Client: How does a small helical binder grip a site that mixes greasy rings, exposed backbone and charged lysines? My target is a MIP18 family-like domain-containing protein from unclassified Candidatus Omnitrophota.

Target: MALTEQQVMDALKPIEDPELHLGIVDLGLIYGADINPQPEGDDVKLTMTFTSPFCPYGPQLKASVQRTIAAIPGVKNAVVNIVFTPPWDPHTMASEDCKLALGLGWDEDTPEGGTEIERER

Starting minibinder: SSPEQRRRTEELIAYARRQLGDTPAYREFERAFRSYAGMADNEEEFRNIFGIYARILAELIREANQ

In silico complex, binder last:
Amino acid sequence: MALTEQQVMDALKPIEDPELHLGIVDLGLIYGADINPQPEGDDVKLTMTFTSPFCPYGPQLKASVQRTIAAIPGVKNAVVNIVFTPPWDPHTMASEDCKLALGLGWDEDTPEGGTEIERER
Amino acid sequence: SSPEQRRRTEELIAYARRQLGDTPAYREFERAFRSYAGMADNEEEFRNIFGIYARILAELIREANQ
């Protein structure tokens, strides 16, 4: 039975961003996983980003993610590729629970002027 | 990170130092860029990181020239 992208994502769910203390999967920091089956096990290339280019814990987080993927049964090799394109945007990429924890979602001050959306009426 | 990537990293940092001086903005830029550029495992990763930090630097220089 071959390793799936969902199995990789499930393994990463407990990992938290060290500044926000929110899960990196729920934050939307994982952009994708490429799994290449090999006779001796799977090669996994994970593409991910960080919440900020100024976060001092980026290298430690990358190392933690790499070790976690490498520990999945059947994985031969794990490579974590860090990108900043597209830029991380929590409004579109983070789960609803993470957006609430970040203070973003539905209670932004004056998002487009001050008049509420008509649909609420 | 390759020797060429390390050289390009130092070149951008040197440029930042010339433009911003030894300011808190320069020091934060240098620290962050060295850390993220140094962890790049391939050219694609390095290029993406370099591009982001070049944009950040341009913004910092504009702010310093206000």
């Amino acid at each position: 039975m071959a390793l799936t992208e969902q199995q990789v994502m499930d393994a990463l769910k407990p990992i938290e961003d060290p500044e926000l203390h929110l899960g990196i999967v729920d934050l939307g920091l994982i952009y994708g996983a490429d799994i290449n089956p090999q006779p001796e096990g799977d090669d996994v290339k994970l593409t991910m980003t960080f919440t900020s280019p100024f976060c001092p814990y980026g290298p430690q987080l990358k190392a933690s993610v790499q070790r976690t993927i490498a520990a999945i049964p059947g994985v031969k090799n794990a490579v974590v590729n860090i990108v900043f394109t597209p830029p991380w945007d929590p409004h579109t990429m983070a789960s609803e629970d993470c957006k609430l924890a970040l203070g973003l979602g539905w209670d932004e001050d004056t998002p487009e002027g001050g008049t509420e959306i008509e649909r609420e009426r | 990170s390759s020797p060429e990537q390390r050289r390009r990293t130092e070149e951008l940092i040197a440029y930042a130092r010339r433009q911003l001086g030894d300011t808190p903005a320069y020091r934060e830029f240098e620290r962050a860029f060295r850390s993220y550029a140094g962890m790049a495992d391939n050219e694609e990763e390095f290029r993406n990181i370099f591009g982001i930090y070049a944009r950040i630097l341009a913004e910092l220089i504009r702010e310093a020239n206000q």

Consultant: It starts by offering each a partner. Binder Tyr36 and Met39 in helix 2, with Ile52, Tyr53 and Ile56 in helix 3, cover a patch including target Phe50, Pro53, Phe54 and Phe84. Binder Asp41 and Glu45 pair with target Lys62, and several side chains hydrogen-bond to target backbone. All structures and outcomes here are computed, not measured.

Client: True or false: N48S/E63R binds about as well as the start?

Consultant: False; it is predicted to bind better, and both substitutions carry forward. In helix 3, Asn48 only grazes the target, whereas Ser48 rests against target Val83 and hydrogen-bonds to the Phe84 backbone. Position 63 makes no lasting contact either way, so serine is the likelier contributor.

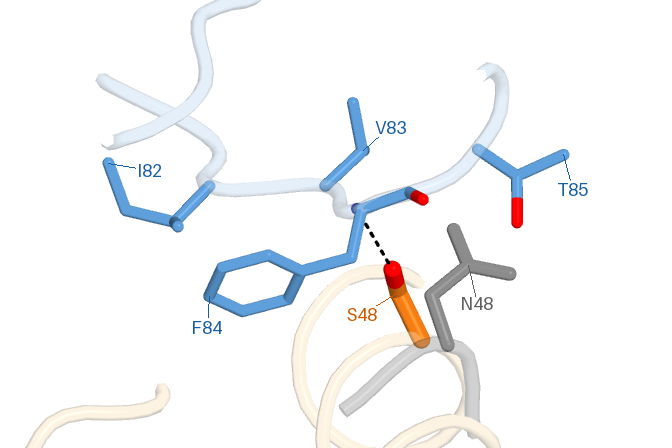
N48S beside target Val83 and Phe84, with the old side chain gray, the new one orange and target residues blue. Throughout, dashed lines are the polar contacts of just the one model drawn; only those that persist from model to model count as bonds in the text.

Client: Is S35D/S48R worth pursuing?

Consultant: No, predicted binding is far worse, with no reliable placement on the target. Arginine may be too long for serine's spot against the target backbone, while Asp35 in helix 2 would bring charge near nonpolar target Pro59.

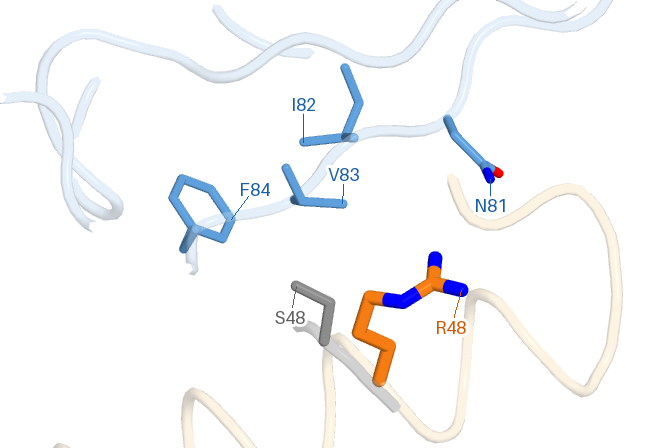
S48R with target Asn81, Ile82, Val83 and Phe84.

Client: Which binds more tightly, M39E/A40L/E45D or the best design so far?

Consultant: The best design so far, by a wide predicted margin; the candidate finds no convincing fit. Glu39 puts charge where methionine lies against target Phe50, Pro59 and Ile82, Leu40 enlarges a loop residue, and Asp45 may be too short to reach target Lys62. Any could be responsible.

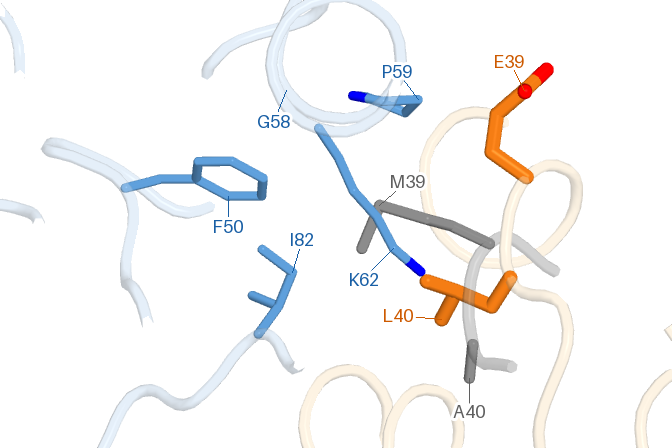
M39E and A40L with target Phe50, Pro59, Lys62 and Ile82.

Client: If the best design so far acquires M39Y/I56V/R63K, which way does binding move?

Consultant: Sharply downward in the prediction, leaving the bound arrangement uncertain. A rigid tyrosine may not fit where flexible Met39 does, and valine shortens the helix 3 side chain covering target Pro53 and Phe54.

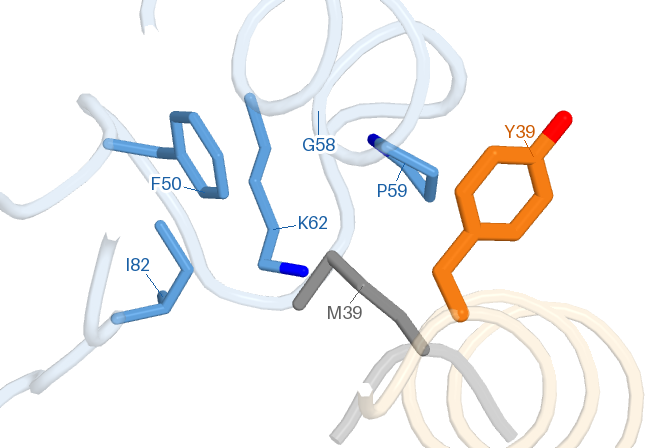
M39Y with target Phe50, Pro59, Lys62 and Ile82.

Client: Y36I/D41K binds about as well as the best design so far. True or false?

Consultant: False; it is expected to bind far worse, and no dependable complex emerges. Isoleucine cannot reproduce Tyr36's hydrogen bond to the target Cys55 backbone. In the binder loop, Lys41 replaces a salt bridge to target Lys62 with likely repulsion.

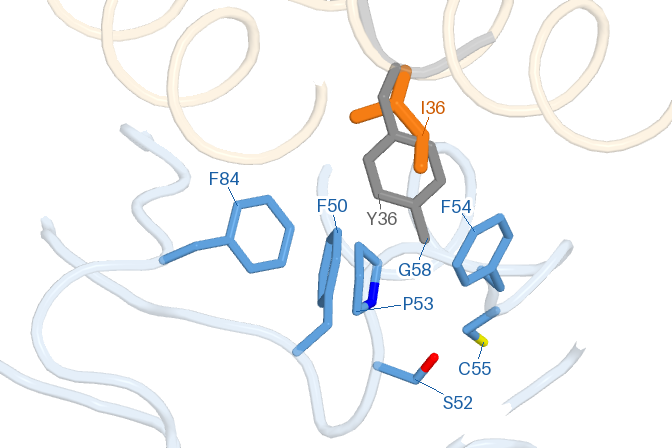
Y36I laid onto the earlier design's pose, with target Phe50, Pro53, Cys55 and Phe84.

Client: Does Y36V/E44D/Y53F merit pursuing?

Consultant: Not for binding, which is predicted to stay about the same, so it is not kept. Val36 retains only target Phe84 among tyrosine's partners. In helix 3, Asp44 loses glutamate's links to target Lys45 and Asn81, while Phe53 still touches target Pro53 but cannot hydrogen-bond to it. The contacts don't explain why these losses cost so little.

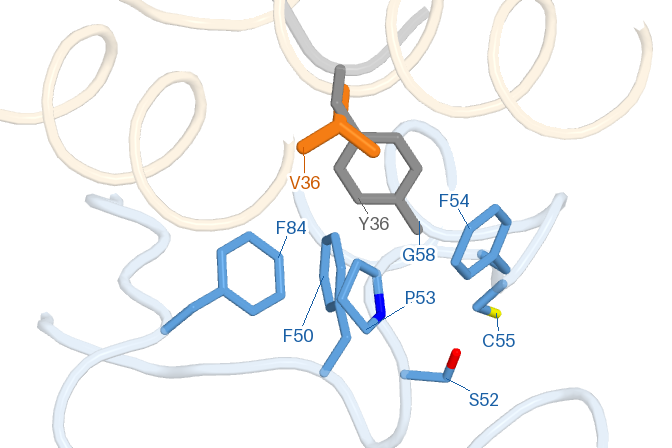
Y36V with target Phe50, Pro53, Cys55 and Phe84.

Client: Between E28D/Y36W and the best design so far, which holds tighter?

Consultant: The best design so far; the candidate is modelled as far weaker, without a trustworthy position. Tryptophan may crowd Tyr36's space among target Phe50, Pro53 and Phe84, and shortening Glu28 in helix 2 may withdraw it from target Phe54.

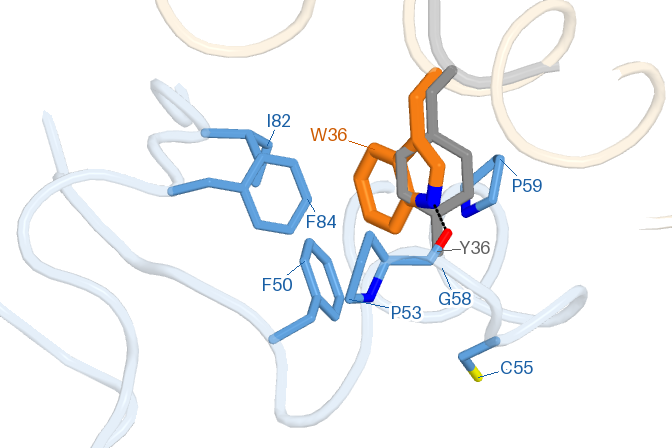
Y36W with target Phe50, Pro53, Cys55 and Phe84.

Client: Suppose we add R47E/I52A. Where does binding go?

Consultant: Strongly upward, by prediction, and both substitutions stay. Ala52 touches target Phe84 as isoleucine does, while position 47 has no steady partner before or after. Binder Tyr53 now also reaches target Phe84, and binder Arg55 hydrogen-bonds to target Thr85, although some packing elsewhere is lost. Perhaps the smaller alanine lets helix 3 settle better, but its effect isn't isolated.

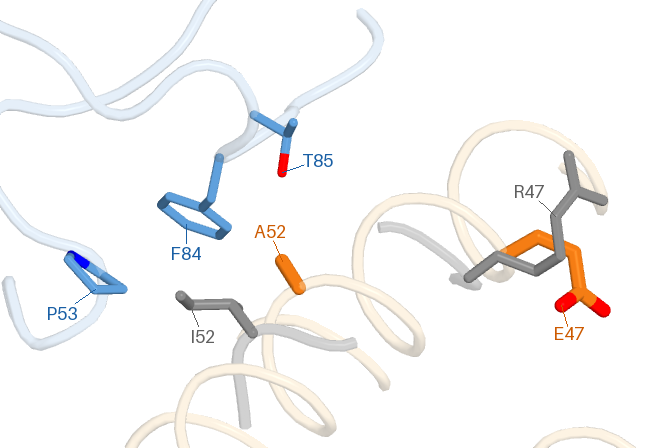
I52A and R47E with target Pro53, Phe84 and Thr85.

Client: Is it true that E45W/R55Y leaves binding about the same?

Consultant: No, computed binding is far worse, with no clear docking arrangement. Tryptophan cannot replace Glu45's salt bridge to target Lys62, and Tyr55 may not preserve arginine's hydrogen bond to target Thr85.

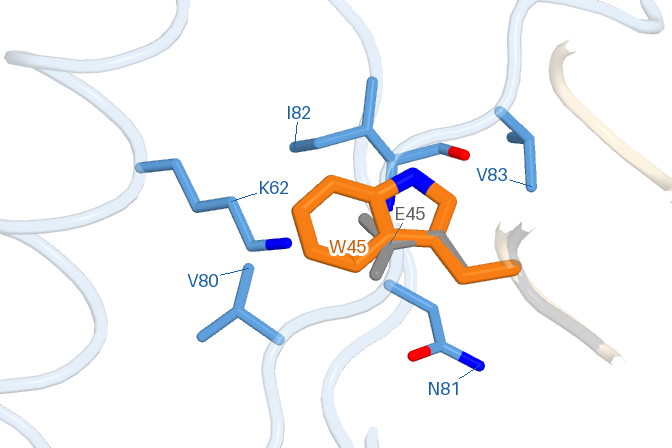
E45W laid onto the earlier design's pose, with target Lys62, Asn81 and Ile82.

Client: Is R6A/A52P a candidate to pursue?

Consultant: No, it is predicted to bind worse. Position 6 in helix 1 has no stable contact either way, Pro52 still meets target Phe84, and binder Ser48 even gains a hydrogen bond to the target Ile82 backbone. The cost may instead come from proline straining helix 3.

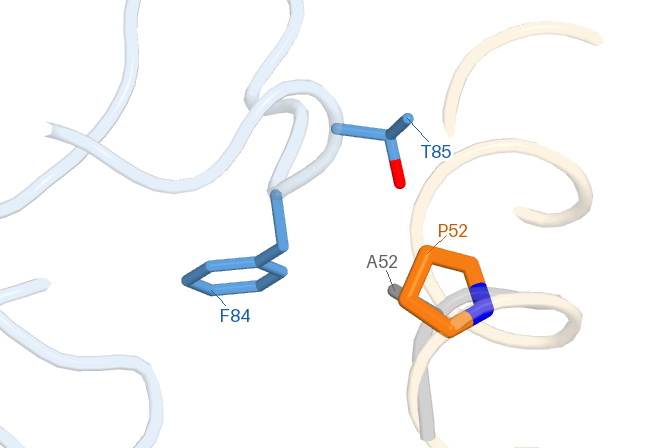
A52P with target Phe84 and Thr85.

Client: Compare A40Q/N42T with the best design so far. Which binds better?

Consultant: The best design so far is predicted to bind far better. In the binder loop, Gln40 only brushes target Lys62, like alanine, and Thr42 loses asparagine's hydrogen bond to target Asn81. Binder Met39 also lets go of that lysine, suggesting that the loop helps position its neighbours.

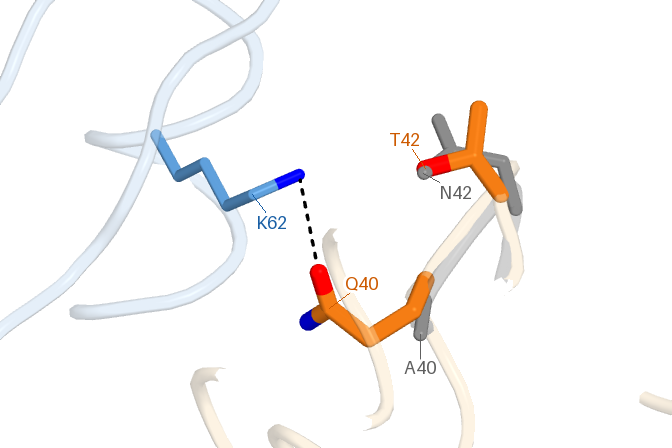
N42T and A40Q near target Lys62, with the old binder laid onto the new pose.

Client: Which direction would A52L/Y53F/R55H take binding?

Consultant: Far downward, in the model. Leu52 reaches target Pro53 as well as Phe84, but binder Phe53 lacks tyrosine's backbone hydrogen bond and Phe84 contact, and His55 loses the link to target Thr85. Added bulk at 52 may keep its neighbour from seating.

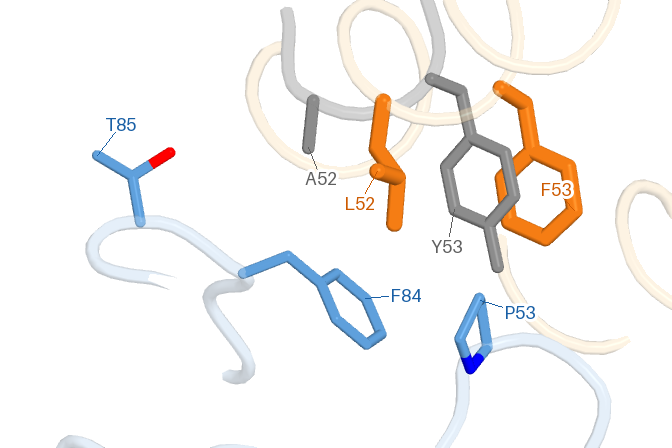
Y53F and A52L with target Pro53, Phe84 and Thr85.

Client: True or false: E30R/Y53F/R55E roughly matches the best design so far?

Consultant: False; predicted binding improves, and all three carry forward. Phe53 gives up the hydrogen bond but keeps both target Pro53 and Phe84, and binder Tyr36 regains target Pro53. Glu55 drops the bond to target Thr85, and position 30 in helix 2 remains without a steady partner. Both hydrogen bonds look dispensable here, though the source of the gain is unclear.

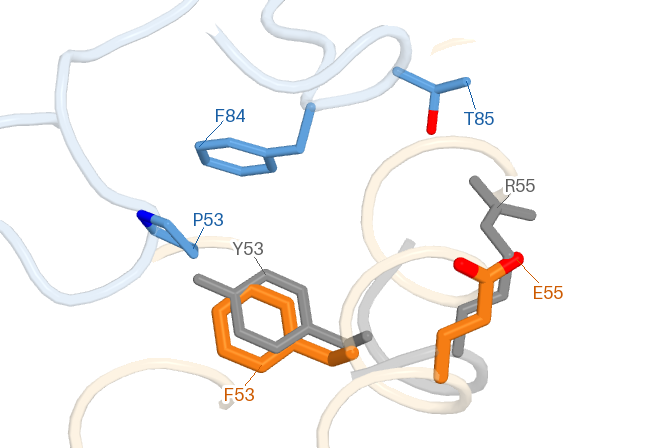
Y53F and R55E with target Pro53, Phe84 and Thr85.

Client: Is Y36V/A52M/F53W worth taking further?

Consultant: No, expected binding is far worse, and its placement is unresolved. Val36 is tolerated in an earlier candidate, so suspicion leans toward Met52 and Trp53, which may overfill the space by target Pro53 and Phe84.

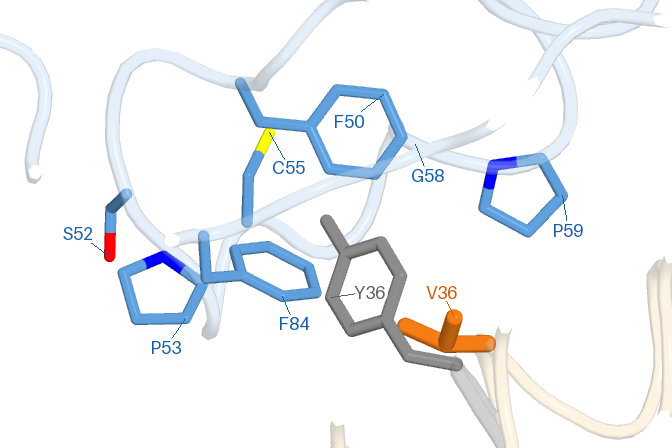
Y36V with target Phe50, Pro53, Gly58 and Phe84.

Client: Which is tighter, M39R/D41K or the best design so far?

Consultant: The best design so far, by a large computed margin; the candidate has no credible bound structure. Met39 and Asp41 both engage target Lys62, so making both positive probably repels it.

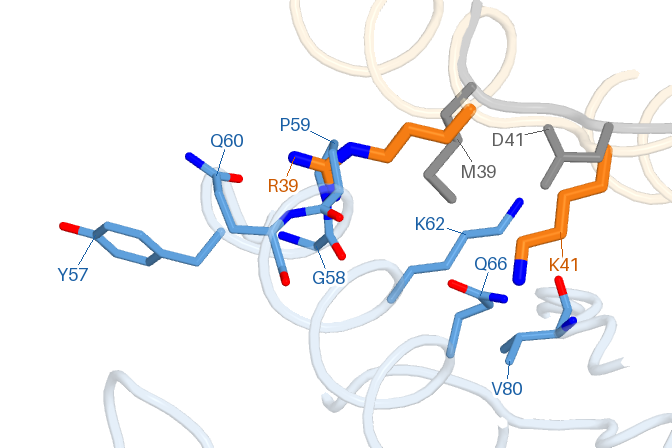
M39R and D41K laid onto the earlier design's pose, with target Pro59 and Lys62.

Client: With R31K/E45H added, where would binding move?

Consultant: Steeply downward, the prediction says. In helix 2, Lys31 keeps arginine's charge but loses its hydrogen bond to the target Phe54 backbone. His45 retains target Asn81 and Ile82 but not the salt bridge to Lys62. Binder Tyr36 also loses its bond to target Cys55, so the cost may be shared.

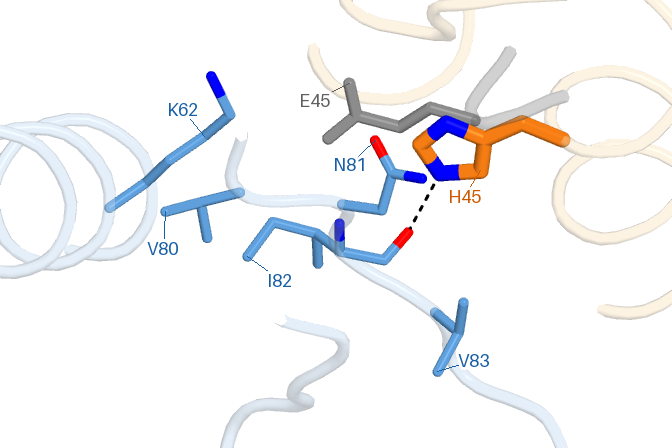
E45H with target Lys62, Asn81 and Ile82.

Client: Which design is best overall?

Consultant: The one carrying E30R/R47E/N48S/I52A/Y53F/R55E/E63R. It is predicted to bind far better than the start, with a confidently modelled interface.

Final design: SSPEQRRRTEELIAYARRQLGDTPAYREFRRAFRSYAGMADNEEEFESIFGAFAEILAELIRRANQ

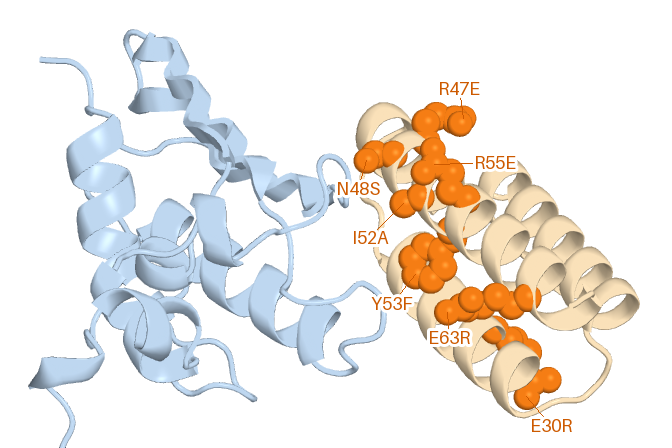
The final complex, with the target pale blue, the binder pale orange and side chains that differ from the start as orange spheres.

Client: So what does this target want from a binder?

Consultant: The predictions favor nonpolar side chains of well-matched size: binder Tyr36 among target Phe50, Pro53 and Phe84, flexible Met39 against target Pro59 and Ile82, small Ala52 beside aromatic Phe53 at target Phe84, and Ile56 over target Pro53 and Phe54. Around these, they favor acidic binder Asp41 and Glu45 at target Lys62, with hydrogen bonds from binder Arg31 to the target Phe54 backbone and from binder Asn42 to target Asn81.

They disfavor positive charge facing target Lys62 and, on the binder, charge or a rigid ring at 39, arginine at 48, and bulk or proline at 52. Every candidate combines substitutions, so these single-position preferences remain inferences.